Side-chain swaps in a nanobody against signal recognition particle 19 kDa protein

The target is signal recognition particle 19 kDa protein: MVENVIYPAYLDASLSRSEGRRVAQSAAVEAPTVDEIAKAVQQVGYDAVIERDKRYSREFETRGRVLVNNADDATKNDIVQAVAAYVGILRD

The starting nanobody, numbered sequentially like the target, is: QLQLVESGGGLVQAGGSMRLSCAASRNIIFYVMGWHRQAPGKQRELVAKIIGDATAYADSVKGRFTISRDNTKNTVYLQMNSLKVEDTAVYYCAATLPRTGETYWGQGTQVTVSS

All structures, and all judgments of whether a swap helps, harms or preserves binding, are computed rather than measured.

The first variant changes the nanobody's Ile51 to Ala, in CDR2. With this swap applied, binding is predicted to fall sharply. Ile51 rests against the target's Val44, Ala85 and Tyr86, and the variant has no reliable bound model. Alanine's lone methyl group probably leaves this hydrophobic patch unfilled.

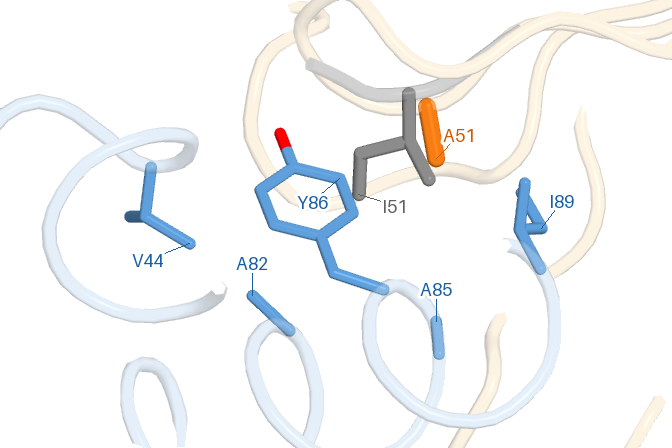
Ile51 to Ala near target Val44, Ala85 and Tyr86, with the old side chain gray, the new one orange and target residues blue. Throughout, dashed lines are the polar contacts of just the one model drawn; the text follows the consensus of the predictions, so the two can differ.

Back on the starting design, CDR2 takes Lys49 to Trp and Ala54 to Lys. Predicted binding after these swaps is far worse. Lys49 originally touches target Ile89, while Ala54 nestles against target Tyr86, Ile89 and Leu90. The variant cannot be placed with confidence. Either larger side chain could crowd this helix, so the blame cannot be assigned.

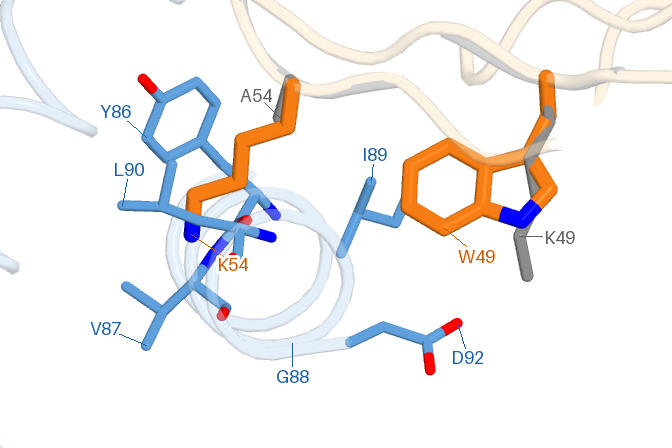
Lys49 to Trp and Ala54 to Lys, overlaid on the earlier pose beside target Tyr86, Ile89 and Leu90.

Once Gly52 to Gln is made in CDR2, the modelled interaction is badly undermined. Glycine only grazes target Gln43 and Tyr86. Glutamine lies against both, reaches target Val44 and hydrogen bonds to the Gln43 backbone. However, the nanobody's Asp53 loses its hold on Gln43, and its Ile51 trades target Val44 for Ile89. The added contacts seem to come at the neighbors' expense.

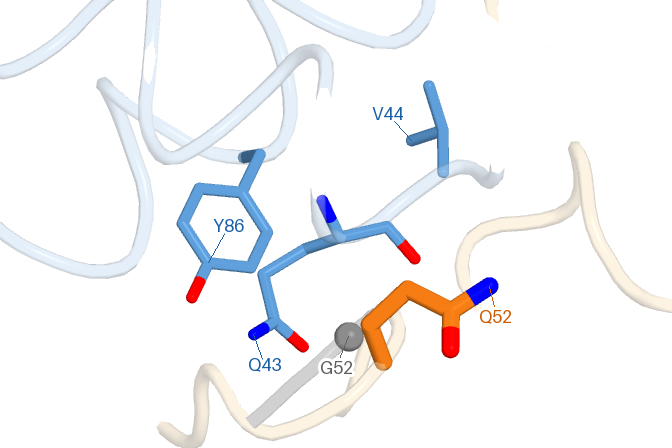
Gly52 to Gln with target Gln43, Val44 and Tyr86.

Another CDR2 variant pairs Gly52 to Ile with Ala56 to Tyr. Computed against the starting design, the outcome is strongly negative for binding. Both original residues make only glancing contact, Ala56 with target Ile89 and Asp92. No dependable complex emerges, so crowding by the added bulk is only a possible explanation.

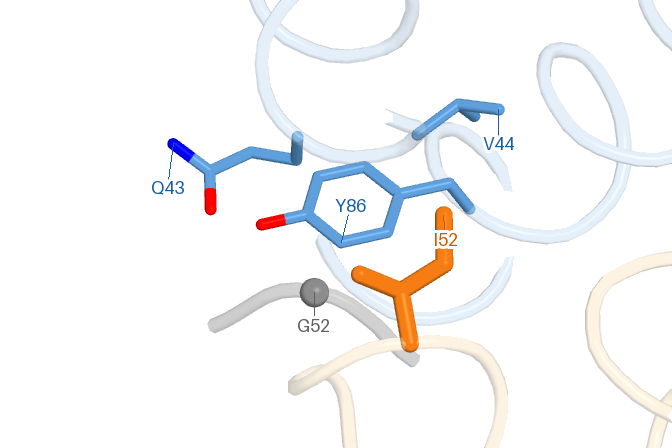
Gly52 to Ile with target Gln43, Val44 and Tyr86.

Next come Phe30 to Thr in CDR1 and Asp53 to Pro in CDR2. I'd call this pair a heavy loser for predicted binding. Phe30 spans target Val44, Tyr46, Ala74, Asp78 and Ile79, whereas threonine meets only Ala82. Proline still touches target Gln43 and Tyr86 but lacks aspartate's hydrogen bonds to them. The nanobody's Ile51, Pro98 and Arg99 also shed contacts, and either swap could be responsible.

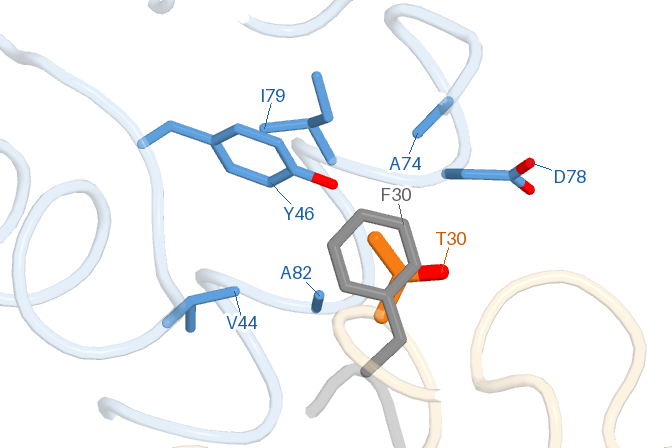
Phe30 to Thr among target Val44, Tyr46, Ile79 and Ala82.

The short version for Ile29 to Tyr with Phe30 to Tyr, both in CDR1: better predicted binding. Ile29 leans on target Val44, which Tyr29 merely brushes. Tyr30 keeps target Ala74 and Asp78 but gives up Val44, Tyr46 and Ile79. These sparser contacts do not explain the gain, and neither swap can be credited alone. Both carry forward in the best design so far.

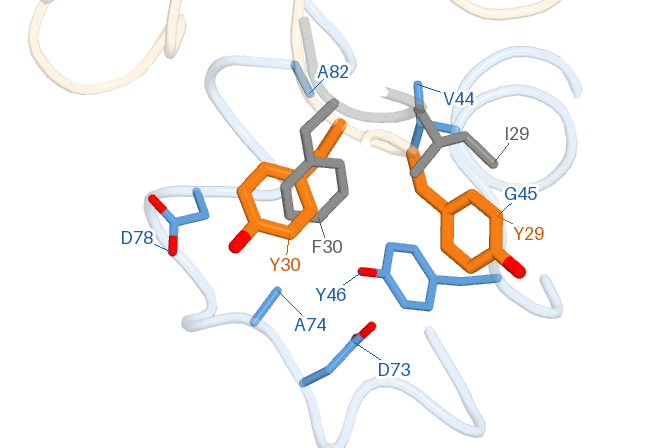
Ile29 to Tyr and Phe30 to Tyr near target Val44, Tyr46, Ala74 and Asp78.

With Thr55 to Val applied in CDR2, binding is expected to stay about the same. Both side chains just skim target Ile89, so exchanging a hydroxyl for a methyl group probably matters little here. The best design so far keeps Thr55.

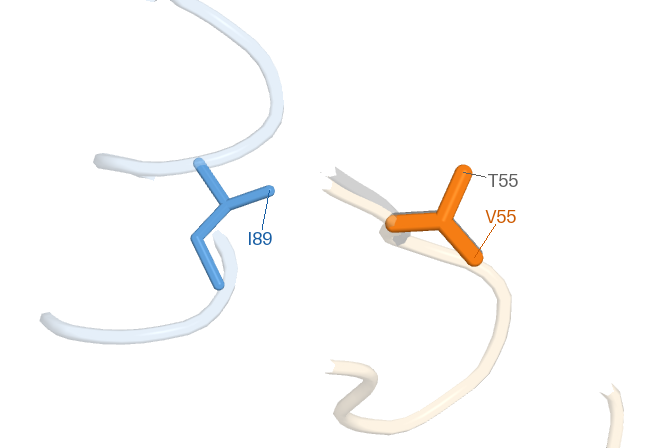
Thr55 to Val beside target Ile89.

A further variant combines Tyr29 to Arg in CDR1 with Ile51 to Asp in CDR2. Its computed binding is far worse than that of the best design so far, and its placement is uncertain. Tyr29 makes little contact beforehand, while Ile51 sits against target Val44, Ala82, Ala85 and Tyr86. Burying a carboxylate there is a plausible cost, though the arginine may contribute.

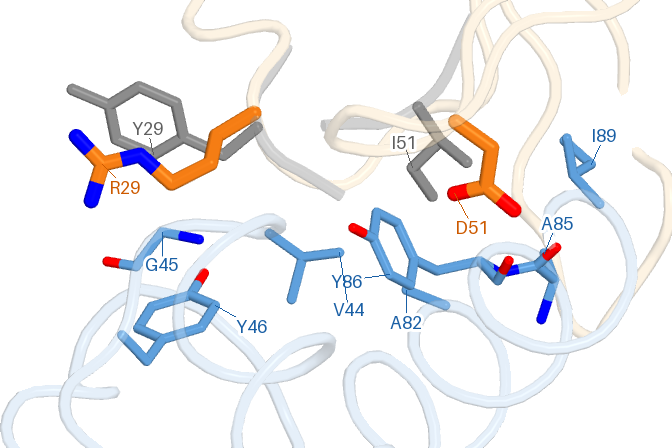
Tyr29 to Arg and Ile51 to Asp, overlaid on the earlier pose near target Val44, Ala85 and Tyr86.

Once Gly52 to Glu is made in CDR2, the predicted interaction is severely weakened. Glycine's light contact with target Gln43 and Tyr86 gives way to no convincing bound arrangement. As with glutamine, the site may lack room, or the loop may need a backbone shape that glycine adopts more easily.

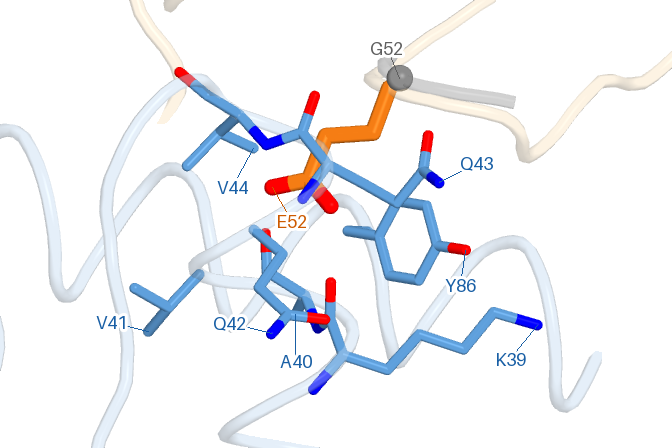
Gly52 to Glu, overlaid on the earlier pose near target Gln43, Val44 and Tyr86.

Now take Tyr30 to Gly in CDR1 with Arg99 to Glu in CDR3. Computed against the best design so far, the result is very unfavorable for binding. Glycine forfeits tyrosine's contacts with target Ala74 and Asp78. Arg99 lies along target Asn77, Asp78 and Gln81 and forms a salt bridge with Asp78, where glutamate instead brings like charges together. Either change could hurt, and a new salt bridge from nanobody Asp53 to target Lys39 does not rescue the variant.

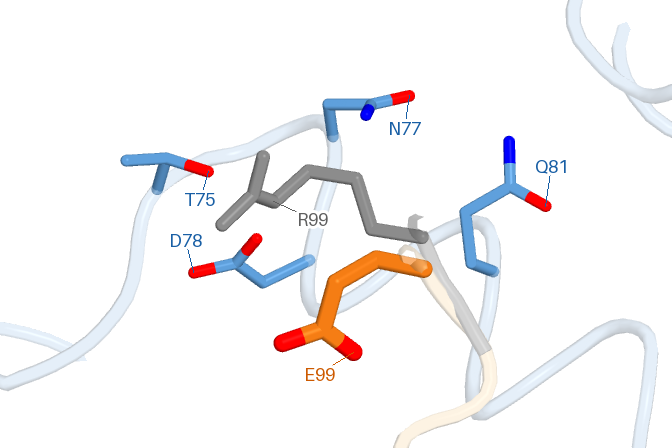
Arg99 to Glu with target Asn77, Asp78 and Gln81.

I'd call Gly52 to Arg, in CDR2, a major loser for modelled binding. The long side chain replaces a glycine close to target Gln43 and Tyr86, and no trustworthy complex results. Neutral, negative and positive replacements all fare poorly, which points to size or backbone shape more than charge.

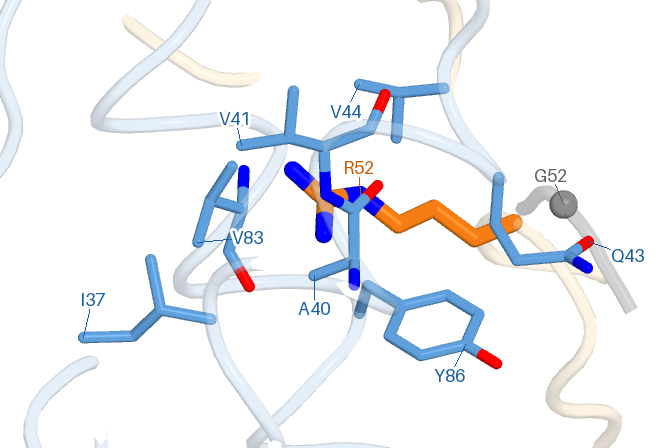
Gly52 to Arg, overlaid on the earlier pose near target Ala40, Gln43, Val44 and Tyr86.

The short version for Lys49 to Tyr in CDR2: much worse expected binding. Lysine rests on target Ile89, and the variant finds no clear position on the target. A flexible chain may fit where a rigid ring cannot, which would also agree with the earlier variant containing Trp49.

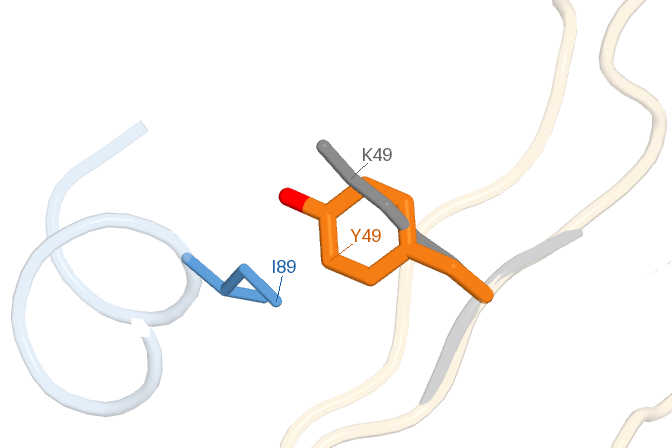
Lys49 to Tyr, overlaid on the earlier pose beside target Ile89.

With Ile51 to Phe applied in CDR2, binding is predicted to be greatly reduced. The ring keeps all of isoleucine's partners and adds target Ile89, which nanobody Val32 now also touches. But the nanobody's Tyr30 loses target Ala74 and Asp78, and its Ala54 loses target Leu90. An oversized side chain may be levering other parts of the interface apart.

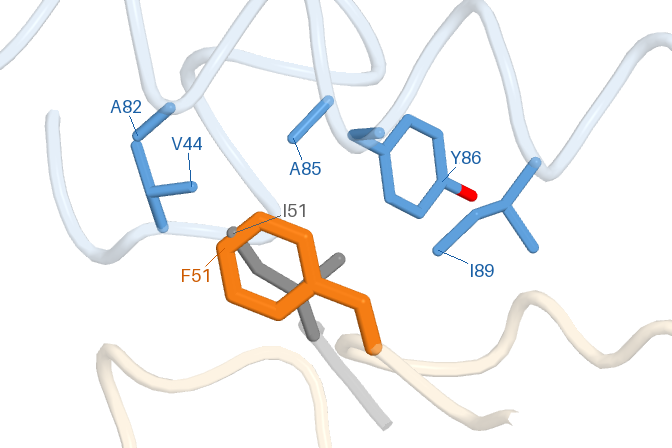
Ile51 to Phe among target Val44, Ala82, Ala85, Tyr86 and Ile89.

After Tyr30 to Leu in CDR1, predicted binding is better than that of the best design so far. Tyrosine touches target Ala74 and Asp78, whereas leucine settles among Val44, Tyr46, Ile79 and Ala82. Its compact, branched, nonpolar side chain seems well suited to this hydrophobic recess. Leu30 carries forward alongside Tyr29.

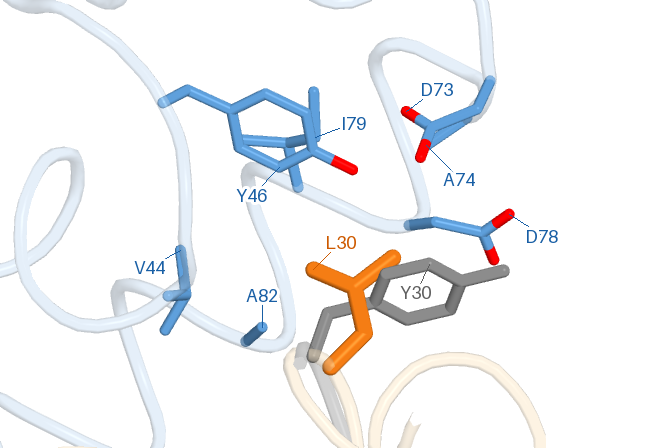
Tyr30 to Leu among target Val44, Tyr46, Ala74, Asp78, Ile79 and Ala82.

Once Ile51 to Phe is made in this updated design, the computed interaction is again badly undermined. Phe51 and nanobody Val32 gain target Ile89 as before. This time Leu30 loses target Ile79 and Ala82, and Asp53 no longer lies snugly against target Tyr86. A similar result in both backgrounds suggests that the ring itself is too bulky.

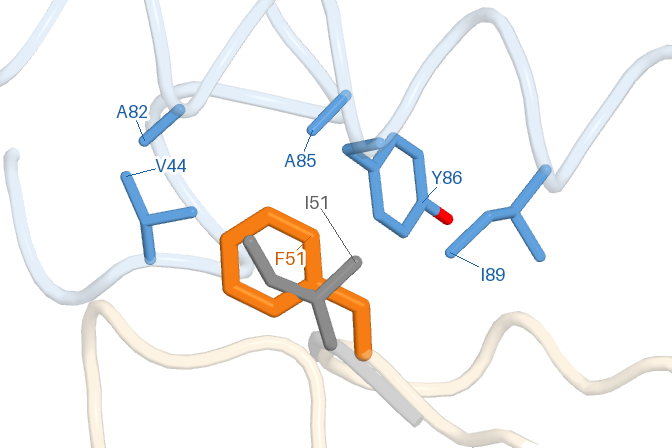
Ile51 to Phe with target Val44, Ala82, Ala85, Tyr86 and Ile89.

The next variant joins Ile51 to Tyr in CDR2 with Pro98 to Gly in CDR3. Against the best design so far, the computed outcome is deeply negative for binding, with no reliable bound structure. Tyrosine may overfill isoleucine's site, as phenylalanine seems to. Glycine removes the proline ring that meets target Gln81, Ala82 and Ala85, and may loosen the loop. These effects cannot be separated.

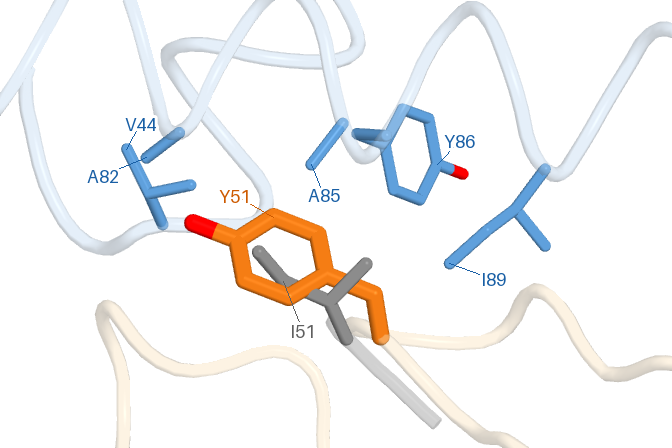
Ile51 to Tyr among target Val44, Ala82, Ala85 and Tyr86.

I'd call Asp53 to Leu, in CDR2, a big loser for predicted binding. Leucine keeps the backbone hydrogen bond and contact with target Gln43, but loses both the hydrogen bond and the packing with target Tyr86. Nanobody Leu30 also slips off target Ile79. Leucine's side chain cannot accept a hydrogen bond, so the polar link to Tyr86 probably matters.

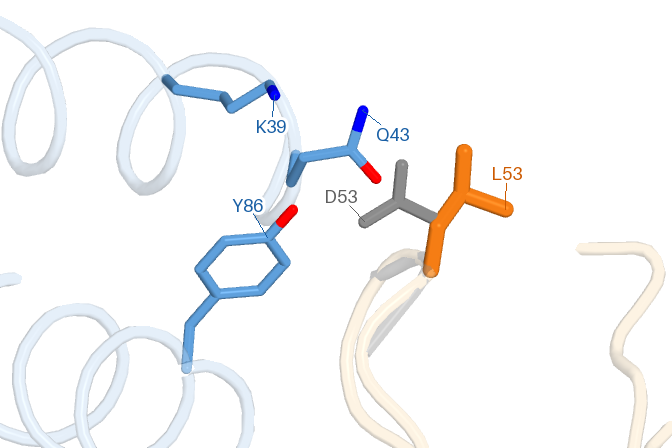
Asp53 to Leu near target Lys39, Gln43 and Tyr86.

The short version for Ala54 to Gly in CDR2 with Leu97 to Asp in CDR3: far weaker expected binding. The complex is too uncertain to read. Glycine removes the methyl group beside target Tyr86, Ile89 and Leu90, while aspartate puts a negative charge where Leu97 grazes target Asp78. Either could account for the drop.

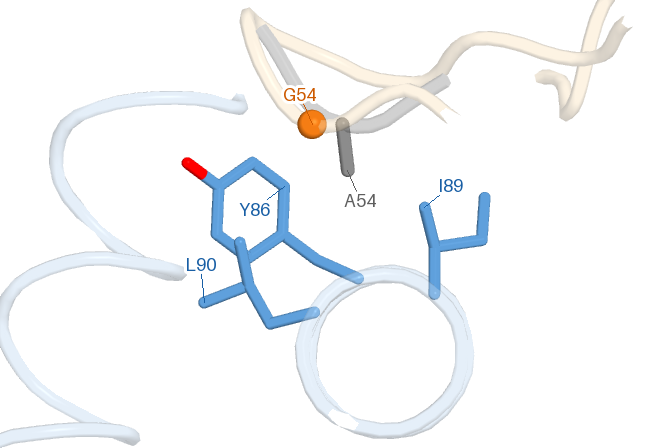
Ala54 to Gly beside target Tyr86, Ile89 and Leu90.

With Leu30 to Phe in CDR1 and Thr55 to Glu in CDR2 applied, modelled binding is much reduced. Phenylalanine keeps target Tyr46, Ile79 and Ala82 but exchanges Val44 for Ala74. Glutamate, like threonine, hardly reaches target Ile89. Such modest contact changes do not explain so large a loss, and neither swap is kept.

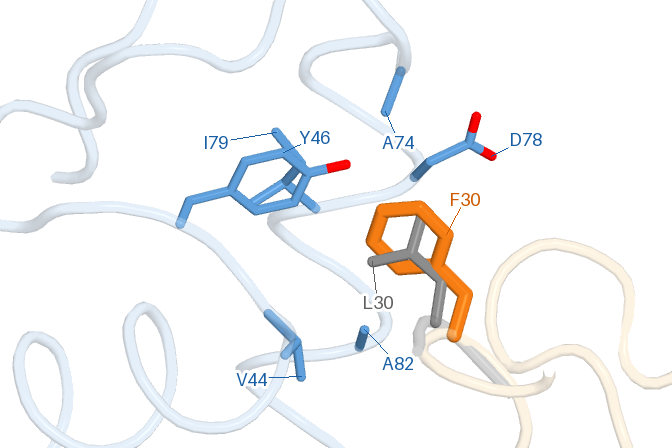
Leu30 to Phe among target Val44, Tyr46, Ala74, Ile79 and Ala82.

The best design overall differs from the start by Ile29 to Tyr and Phe30 to Leu. It has a confidently modelled interface and is predicted to bind far better than the starting nanobody.

Its sequence is: QLQLVESGGGLVQAGGSMRLSCAASRNIYLYVMGWHRQAPGKQRELVAKIIGDATAYADSVKGRFTISRDNTKNTVYLQMNSLKVEDTAVYYCAATLPRTGETYWGQGTQVTVSS

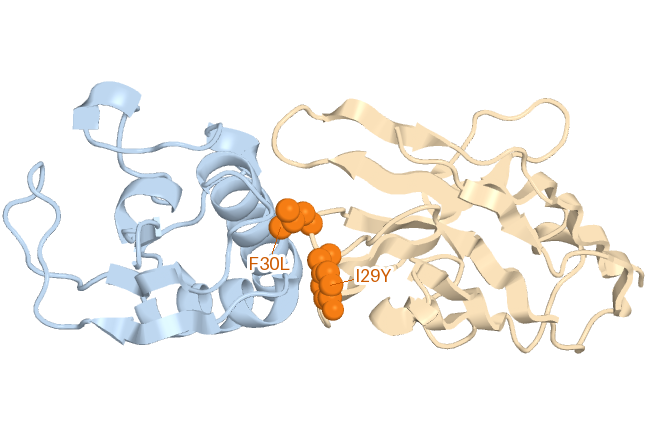
The whole final complex, with the target pale blue, the nanobody pale orange and its changed side chains, Tyr29 and Leu30, as orange spheres.

Against this target, the predictions favor closely fitting nonpolar side chains over the surface formed by its Val44, Tyr46 and the helix from Asn77 to Leu90. In the nanobody's CDR1, leucine does better than tyrosine at position 30. Tyr29 rests on target Val44 and Gly45 in the final model, although its own contribution is never isolated.

In CDR2, they favor Lys49 against target Ile89, a medium-sized hydrophobic Ile51, glycine at 52, and Asp53 to hydrogen bond with target Tyr86. Position 55 tolerates valine. The small Ala54, and CDR3's rigid Pro98 and positive Arg99 opposite target Asp78, also appear worth keeping, though that evidence comes from paired swaps.

The predictions disfavor shrinking nanobody position 51, placing aromatic rings at 49 or 51, adding a long side chain at 52 and making 53 nonpolar. Above all, they warn against bulk that gains contacts for one residue while costing its neighbors theirs.